Mutating an antibody against a bacterial nucleotidyl transferase domain

The target is a bacterial polymerase nucleotidyl transferase domain-containing protein: MDWLTSEEIKAIGDFKKGVSHGLGENLKRLRLFGSKARGDYERESDLDVLVLVSERSYKIDRQITDVSADVMCEYLVRVSPFILTEEQYNMLKSLERRIIRDIEEEGVDL

The starting antibody Fv, with its heavy (H:) and light (L:) chains each numbered sequentially: VH: QVQLQQSGAELVKPGASVKISCKASGYTFTGYFMNWVKQRPGKGLEWIGQIHPKNGETNYNGKFKGKATLTADKSSSTAYMQFSSLTSEDSAVYFCARDKTRYYGMFGYWGQGTTLTVSS VL: DIQMTQTTSSLSASLGDRVSISCRASQDIRYSLNWYQQKPDGTVKLLIHYAKVLDSGVPSRFSGSGFGTDYSLTITNLEQEDIATYFCQQDHGSPWTFGAGTKLEIK

Backbone model:
């Protein structure tokens, strides 16, 4: 991931720490995917991050999006969380959805 | 300007207890984790644990759990580390260090260190 | 625990030189790698965080590189004030662990 800017690296790092601390054992996986994982510099794209959780609720979603908002405020870098439970992830995988292929084949665990 | 001022050197006997202080200034004390780090020659640096002064949340390196106790006093902006049952293995320089950001693990500001000597 | 290995315990170099200090993690730690400088008087300073991002006020002759398990700190145009011991440290998994340090001396 040598193509990421210093601000993007800080944003990913702080996002990981904020979500890891807030969710504890409920957090199962964090994985960068999409154009920033592939090194596509030509697009002004968000940092797309899979946030895989054991349980999902309004409170859990809010904790994740609050961290992405804090990161945006601090670094002017947009982190777009893609939040799934393990069950939802497996369902999308069984349906062979393109988004799961992008995550599995081109993503980078955080 | 962030400053962490640690208490002075300690010379103690084996089996004693000691309490080392770290007085913080130049920032909102309750906003950041305070960490403690041990330095012995030949053993390098070892993270002991951290405390968040706002709510008293602590996390310890398992090697120091039961040995070190971390506390914080919001009214004096002072963090403390207490050791009990001291041995010669506890002779070291001890640092307090504040995290750089509101998040963990990145020790952005360090105290001057406190030398602890445990000698019979 | 994640082990951090700095195989070189000391380096000797001349003013103006370029030096590199290596650090290896026992598992993939991504960008979760920090570098610290400890001056001979014992004072400690954060130099680099997230493997390659200079902390504010750190001279541009310092740089960091690496991702995964292998990292390096590079100092160009070595100056007298760079006499210090350099430590890597990971914040990927608790407990936060340090390398043993690399002492830099100038001839």
């Amino acid at each position: 991931m040598d193509w990421l800017t210093s601000e993007e690296i800080k944003a990913i790092g702080d996002f990981k720490k904020g979500v890891s601390h807030g969710l504890g054992e409920n957090l199962k996986r964090l994985r960068l995917f999409g154009s920033k994982a592939r090194g596509d510099y030509e697009r002004e794209s968000d940092l797309d991050v899979l946030v895989l959780v054991s349980e999902r609720s309004y409170k859990i979603d809010r904790q994740i999006t609050d961290v992405s908002a804090d990161v945006m405020c601090e670094y002017l870098v947009r982190v777009s969380p893609f939040i799934l439970t393990e069950e939802q992830y497996n369902m999308l995988k069984s349906l062979e959805r393109r988004i799961i292929r992008d995550i599995e084949e081109e993503g980078v665990d955080l | 300007q962030v400053q962490l001022q640690q208490s002075g050197a300690e010379l103690v006997k084996p089996g004693a207890s000691v309490k080392i202080s770290c007085k913080a200034s130049g920032y909102t004390f309750t906003g950041y984790f305070m960490n403690w780090v041990k330095q012995r020659p030949g053993k390098g640096l070892e993270w002991i644990g951290q405390i968040h002064p706002k709510n008293g949340e602590t996390n310890y390196n398992g090697k120091f759990k039961g040995k070190a106790t971390l506390t914080a006093d919001k009214s004096s902006s002072t963090a403390y580390m207490q050791f009990s049952s001291l041995t010669s293995e506890d002779s070291a320089v001890y640092f307090c260090a504040r995290d750089k950001t509101r998040y963990y693990g990145m020790f952005g500001y360090w105290g001057q260190g406190t030398t602890l000597t445990v000698s019979s | 625990d994640i082990q951090m290995t700095q195989t070189t315990s000391s380096l000797s170099a001349s003013l103006g030189d370029r030096v590199s200090i290596s650090c290896r993690a026992s598992q993939d730690i991504r960008y979760s790698l920090n570098w610290y400088q400890q001056k001979p008087d014992g004072t400690v300073k954060l130099l680099i965080h997230y493997a390659k991002v200079l902390d504010s006020g750190v001279p541009s002759r310092f740089s960091g590189s690496g991702f995964g398990t292998d990292y390096s700190l590079t100092i160009t145009n070595l100056e007298q004030e760079d006499i210090a011991t350099y430590f890597c440290q990971q914040d990927h998994g608790s407990p936060w662990t340090f390398g043993a340090g690399t002492k830099l001396e100038i001839k």

Nothing here was measured in a lab: every structure and every outcome is a computed prediction.

1. What the H:K100L variant does to predicted binding, relative to the starting sequence, is improve it. This CDR-H3 position has no lasting contact with the target as either lysine or leucine, so the contacts don't explain the gain. Removing a positive charge or adding a hydrophobic side chain may help the loop indirectly. H:K100L becomes part of the parent sequence, the best design so far, on which the next mutation is made.

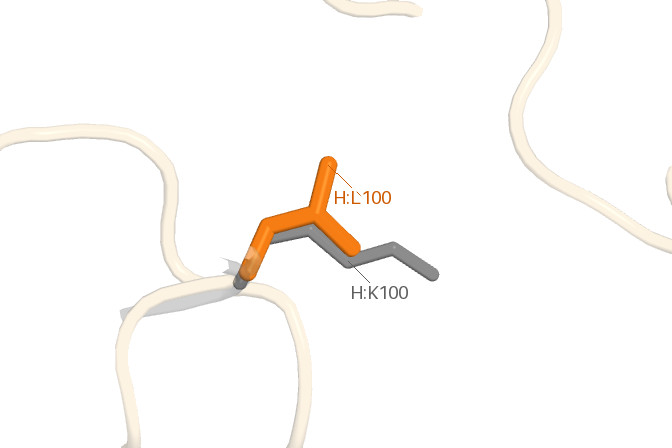
H:K100L, with no target residue near enough to draw; in these close-ups the old side chain is gray, the new one orange, and target residues (named without a prefix) blue. In every panel, a dashed line is a polar contact in that particular model; the text follows the consensus of the predictions, so the two can differ.

2. The sequence containing L:D91Q is predicted to bind the target far more loosely than the parent sequence. In CDR-L3, L:D91 forms a salt bridge with the target's K17. Glutamine is longer and neutral, and with it the antibody has no reliable modelled position on the target. Losing the charge pair is the likely cause, and the aspartate stays.

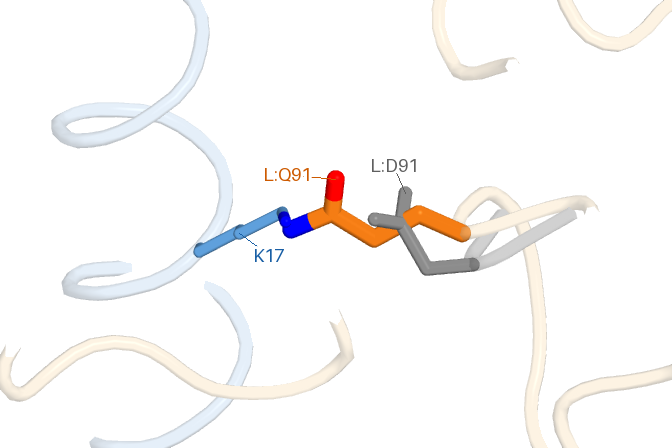
L:D91Q beside target K17, with the variant overlaid on the parent's pose.

3. Under H:Y104A, L:K52H and L:D91W together, predicted binding is much worse. In the parent sequence, H:Y104 of CDR-H3 lies against target K17 and H21, and its backbone hydrogen bonds to K17. L:K52 of CDR-L2 pairs with target D2 and touches I9. The variant removes the tyrosine ring and disturbs both that salt bridge and the one from L:D91. No dependable complex emerges, the blame can't be divided, and all three mutations are dropped.

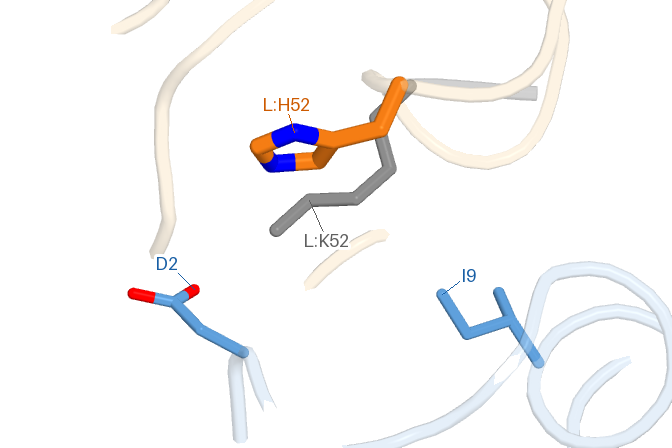
L:K52H near target D2 and I9, superimposed on the parent's pose.

4. For H:Y104L, L:H49G and L:Y50H, predicted binding deteriorates sharply relative to the parent sequence. L:Y50 in CDR-L2 normally lies along a target helix, touching I9, K10, G13 and K17. It also hydrogen bonds to the backbone of G13 and D14 and to the D14 side chain. Its framework neighbor L:H49 rests on target K10. All three replacements are smaller, which may leave the helix poorly covered, but the variant's placement is too uncertain to tell. None is kept.

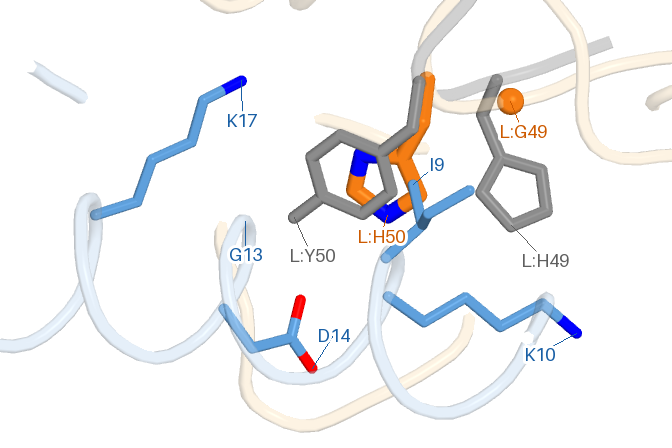
L:Y50H and L:H49G with target I9, K10, G13, D14 and K17.

5. What L:Y31N does to predicted binding is reduce it greatly. L:Y31, in CDR-L1, sets its ring against target M1 and I9 and hydrogen bonds to the M1 backbone. Asparagine can form hydrogen bonds too, but it is short and polar, a poor partner for those greasy side chains. With no trustworthy pose to inspect, the lost ring is a reasonable guess at the cause. The parent sequence stands.

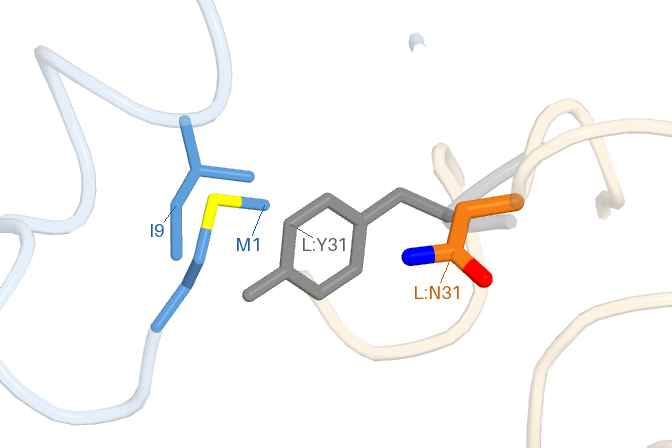
L:Y31N next to target M1 and I9.

6. The sequence containing H:G105D is expected to bind much more weakly. H:G105, in CDR-H3, only grazes target K17. An aspartate near a lysine sounds attractive, yet the modelled complex becomes unreliable. There may be no room for a side chain here, or the loop may need a backbone shape that glycine adopts easily. The new charge could also repel L:D91, which already pairs with that lysine. The glycine stays.

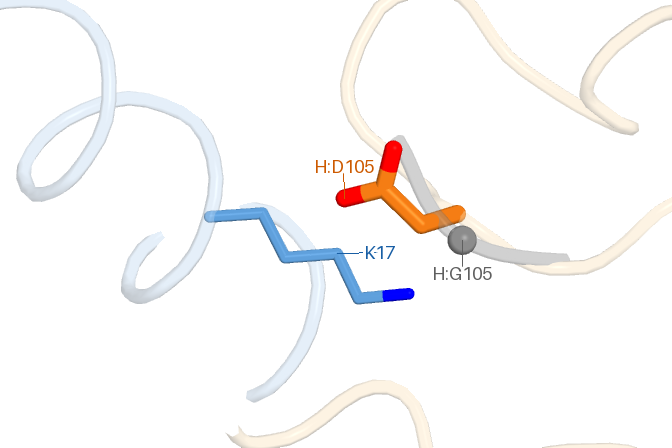
H:G105D near target K17, with the variant placed on the parent's pose.

7. Under L:D91N, predicted binding is far worse. Asparagine has nearly the size and shape of aspartate but no charge, so it cannot keep the salt bridge to target K17. As with glutamine, no convincing complex forms. This closer comparison suggests that the negative charge itself matters and that a neutral polar group can't stand in for it. The mutation is discarded.

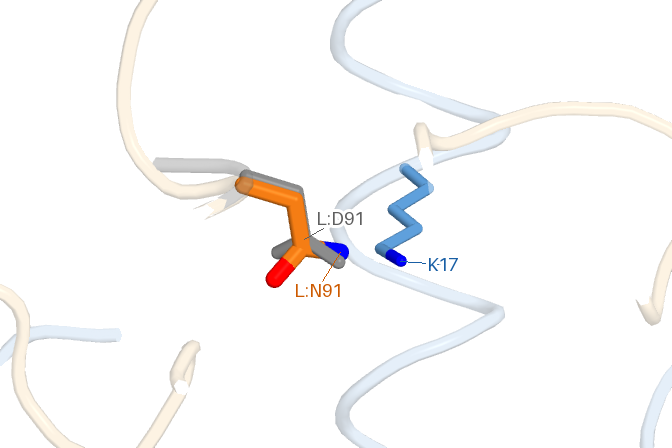
L:D91N and target K17, shown in the parent's pose.

8. With L:D55N, predicted binding improves over the parent sequence. This is the same chemical swap as in the previous variant, but at a CDR-L2 position where neither aspartate nor asparagine holds a steady contact with the target. The contacts therefore offer no explanation, though a change in the loop's shape or local charge is possible. L:D55N joins H:K100L in the parent sequence.

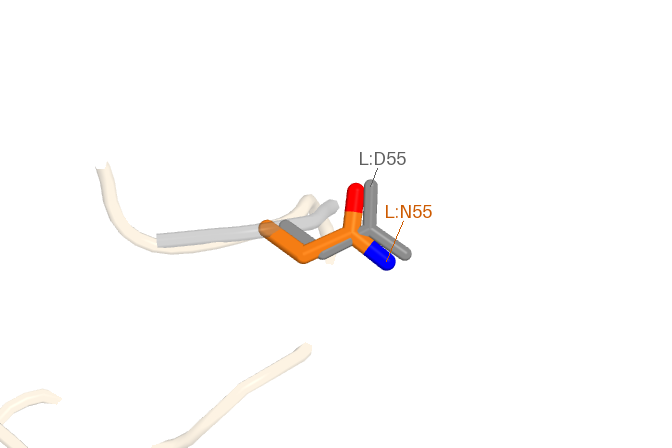
L:D55N, with no target residue close enough to appear.

9. What the L:D91G variant does to predicted binding is weaken it severely. Glycine removes the side chain that pairs with target K17, and again the antibody finds no reliable placement. Longer, similar-sized and minimal neutral replacements have now fared alike, which points to the missing carboxylate more than to crowding. L:D91 is retained.

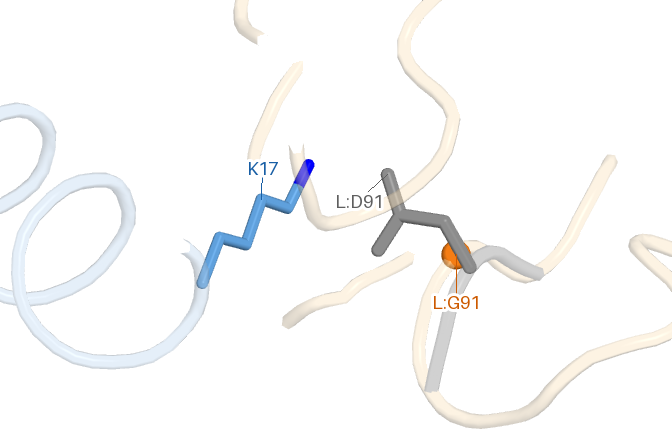
L:D91G by target K17, overlaid on the parent's pose.

10. The sequence containing H:T101R, H:Y103N and L:H49Q is predicted to bind far more loosely. Locally, the arginine looks good: where H:T101 only brushed target D14 and Y75, H:R101 makes a salt bridge with D14 and both touches and hydrogen bonds to Y75. L:Q49 still rests on target K10. But H:N103 gives up the tyrosine's contacts with target D14, K17 and G18. The antibody also shifts, losing the hydrogen bonds from H:E57 to target H21 and from L:Y31 to the M1 backbone. The new salt bridge apparently can't make up for these losses, and the set is dropped.

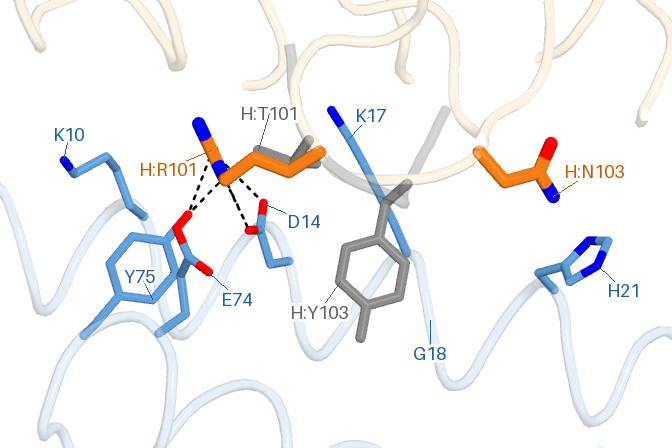
H:Y103N and H:T101R among target K10, D14, K17, G18, H21, E74 and Y75.

11. Under H:F33M, H:R102N and L:Y50L, predicted binding is much worse. In the parent sequence, H:F33 of CDR-H1 leans on target H21, while H:R102 of CDR-H3 only just reaches target D70. Leucine at L:50 stays hydrophobic but has no hydroxyl for the hydrogen bonds to target G13 and D14. That looks like the largest loss, though three simultaneous mutations and an uncertain pose leave it unproven. The parent sequence is unchanged.

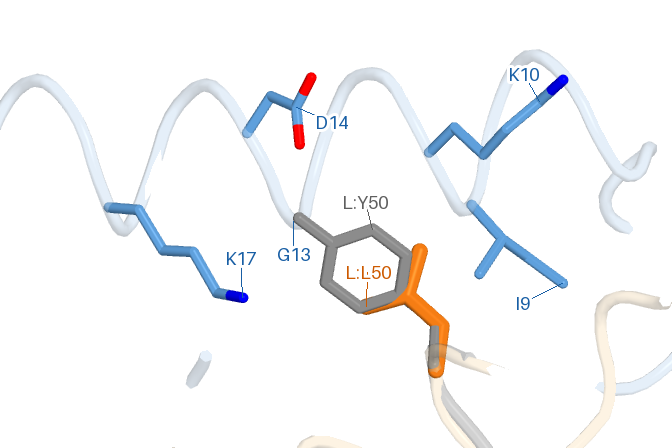
L:Y50L with target I9, K10, G13, D14 and K17, the variant superimposed on the parent's pose.

12. For L:Y31F, L:S32D and L:K52R, predicted binding improves relative to the parent sequence. L:F31 gives up the tyrosine's hydrogen bond to the target's M1 backbone, but its ring now contacts I9, I12 and G13 as well as M1. Set beside L:Y31N, this suggests the ring matters more than the hydroxyl. Next door, L:S32 hardly reached target K16, whereas L:D32 forms a salt bridge with it. L:R52 trades the lysine's salt bridge with target D2 for hydrogen bonds to the backbone of M1 and L4, while lying against D2 and I9. Arginine's broad guanidinium group is well suited to exposed backbone carbonyls. No single mutation can claim the gain, and all three enter the parent sequence.

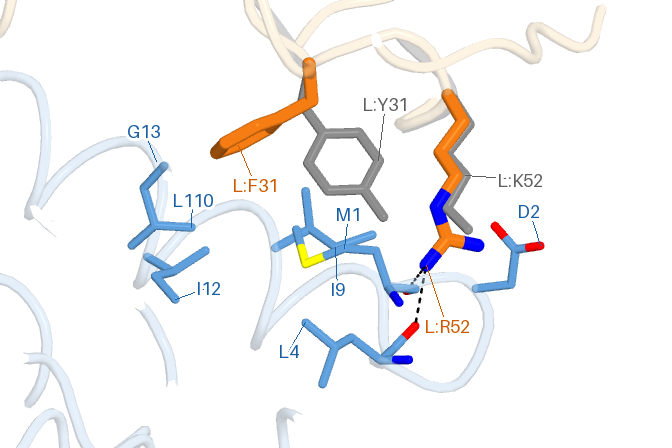
L:K52R and L:Y31F with target M1, D2, L4, I9, I12, G13 and L110.

13. What L:Y50W, L:R52S and L:D91E do to predicted binding is reduce it drastically. Tryptophan is aromatic, but bulkier than L:Y50 and without its hydroxyl. Serine is probably too short to reach the target's M1 and L4 backbone as L:R52 does. Glutamate keeps the charge that faces target K17 but carries it farther out. The complex is too uncertain to show which of these matters, and none is carried forward.

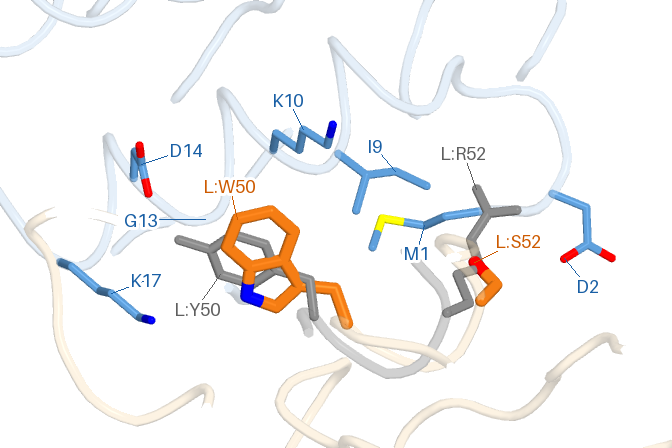
L:Y50W and L:R52S with target M1, D2, I9, K10, G13, D14 and K17.

14. The sequence containing L:R52P, L:V53A and L:D91E is expected to bind far less tightly. L:E91 does keep the salt bridge with target K17, but CDR-L2 loses much of its grip. L:P52 touches only target I9, with no hydrogen bonds to M1 or L4, and L:A53 reaches only K10 where the valine also covered S6 and I9. Elsewhere H:R102 settles against target D70, but H:E57 loses its hydrogen bond to H21, H:Y104 its packing against K17, and L:Y50 its contact with I9. Preserving the K17 charge pair seems insufficient by itself, and the longer glutamate may carry its own cost. The variant is set aside.

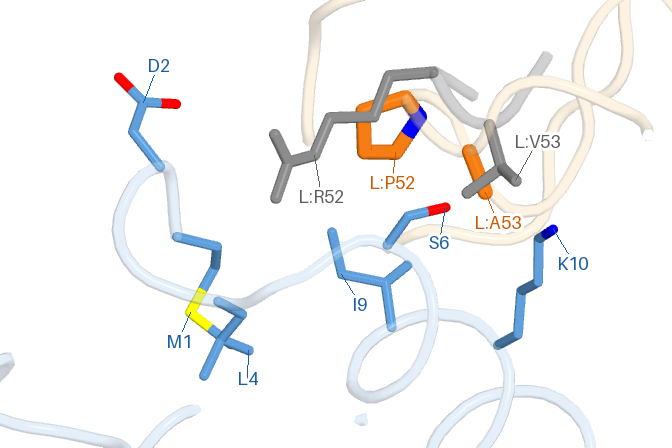
L:R52P and L:V53A with target M1, D2, L4, S6, I9 and K10.

15. Under H:F33Y, L:Y50I and L:H92Y, predicted binding is far worse. H:Y33 hydrogen bonds to target H21 where the phenylalanine simply rested against it, and L:92 in CDR-L3 only skims target K16 as either residue. L:I50 still touches target I9 and K10, but loses the tyrosine's hydrogen bonds and its reach to G13 and K17. In addition, H:Y104 comes away from target H21, and L:F31 from I9 and G13. The loss of L:Y50 is the likeliest cause, though it isn't isolated. The parent sequence stays.

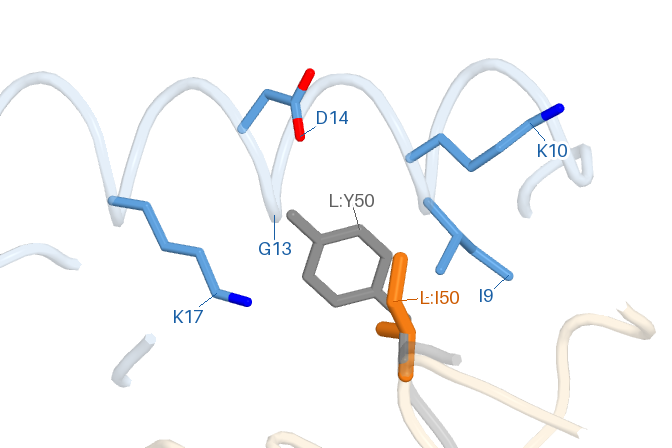
L:Y50I with target I9, K10, G13, D14 and K17.

The best design overall is variant 12, which carries H:K100L, L:Y31F, L:S32D, L:K52R and L:D55N. Its modelled interface is confident, and it is predicted to bind far better than the starting antibody.

Its sequence is: VH: QVQLQQSGAELVKPGASVKISCKASGYTFTGYFMNWVKQRPGKGLEWIGQIHPKNGETNYNGKFKGKATLTADKSSSTAYMQFSSLTSEDSAVYFCARDLTRYYGMFGYWGQGTTLTVSS VL: DIQMTQTTSSLSASLGDRVSISCRASQDIRFDLNWYQQKPDGTVKLLIHYARVLNSGVPSRFSGSGFGTDYSLTITNLEQEDIATYFCQQDHGSPWTFGAGTKLEIK

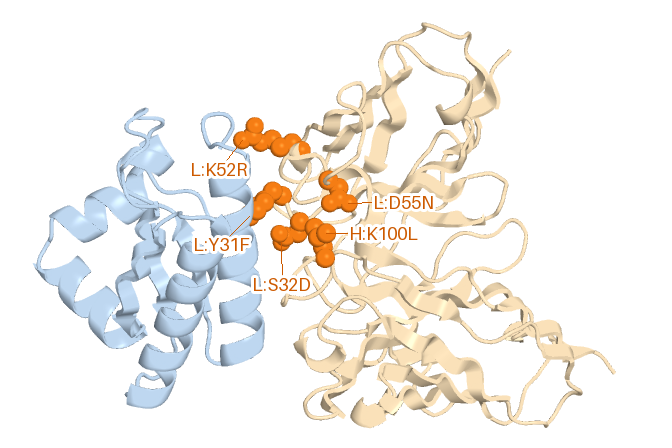
The whole final complex, with the target in pale blue, the antibody in pale orange and the side chains that differ from the start as orange spheres.

The predictions favor a binder that covers the target's helix from S6 to H21 and supplies acidic partners for K16 and K17. The clearest preference is aspartate at L:91, opposite target K17, since every neutral replacement tried alone costs a great deal. Glutamate can make the same salt bridge, but appears only in combinations that fare badly. Aspartate at L:32, opposite target K16, belongs to an improving set.

Around those charges, the predictions favor aromatic rings, whose flat faces can lie close to a helix where target G13 and G18 leave room. L:50 appears to want tyrosine, which combines packing with hydrogen bonds to target G13 and D14. L:31 suits a ring against target M1, I9 and I12, and can do without a hydroxyl. H:Y103, H:Y104 and H:F33 cover the stretch from target D14 to H21, with H:E57 hydrogen bonding to H21. Near the target's N-terminus, the best design uses arginine at L:52 to reach the backbone and valine at L:53 to cover S6, I9 and K10. The evidence for L:50, L:52, L:53 and the heavy-chain rings comes from combined mutations, so it is less firm.

The predictions argue against neutralizing L:D91, putting aspartate at H:G105, replacing the interface rings with small or nonaromatic side chains, and gaining a new polar contact at the expense of established packing. They also reward looking beyond the contact surface, where leucine at H:100 and asparagine at L:55 each improve predicted binding without any steady contact with the target.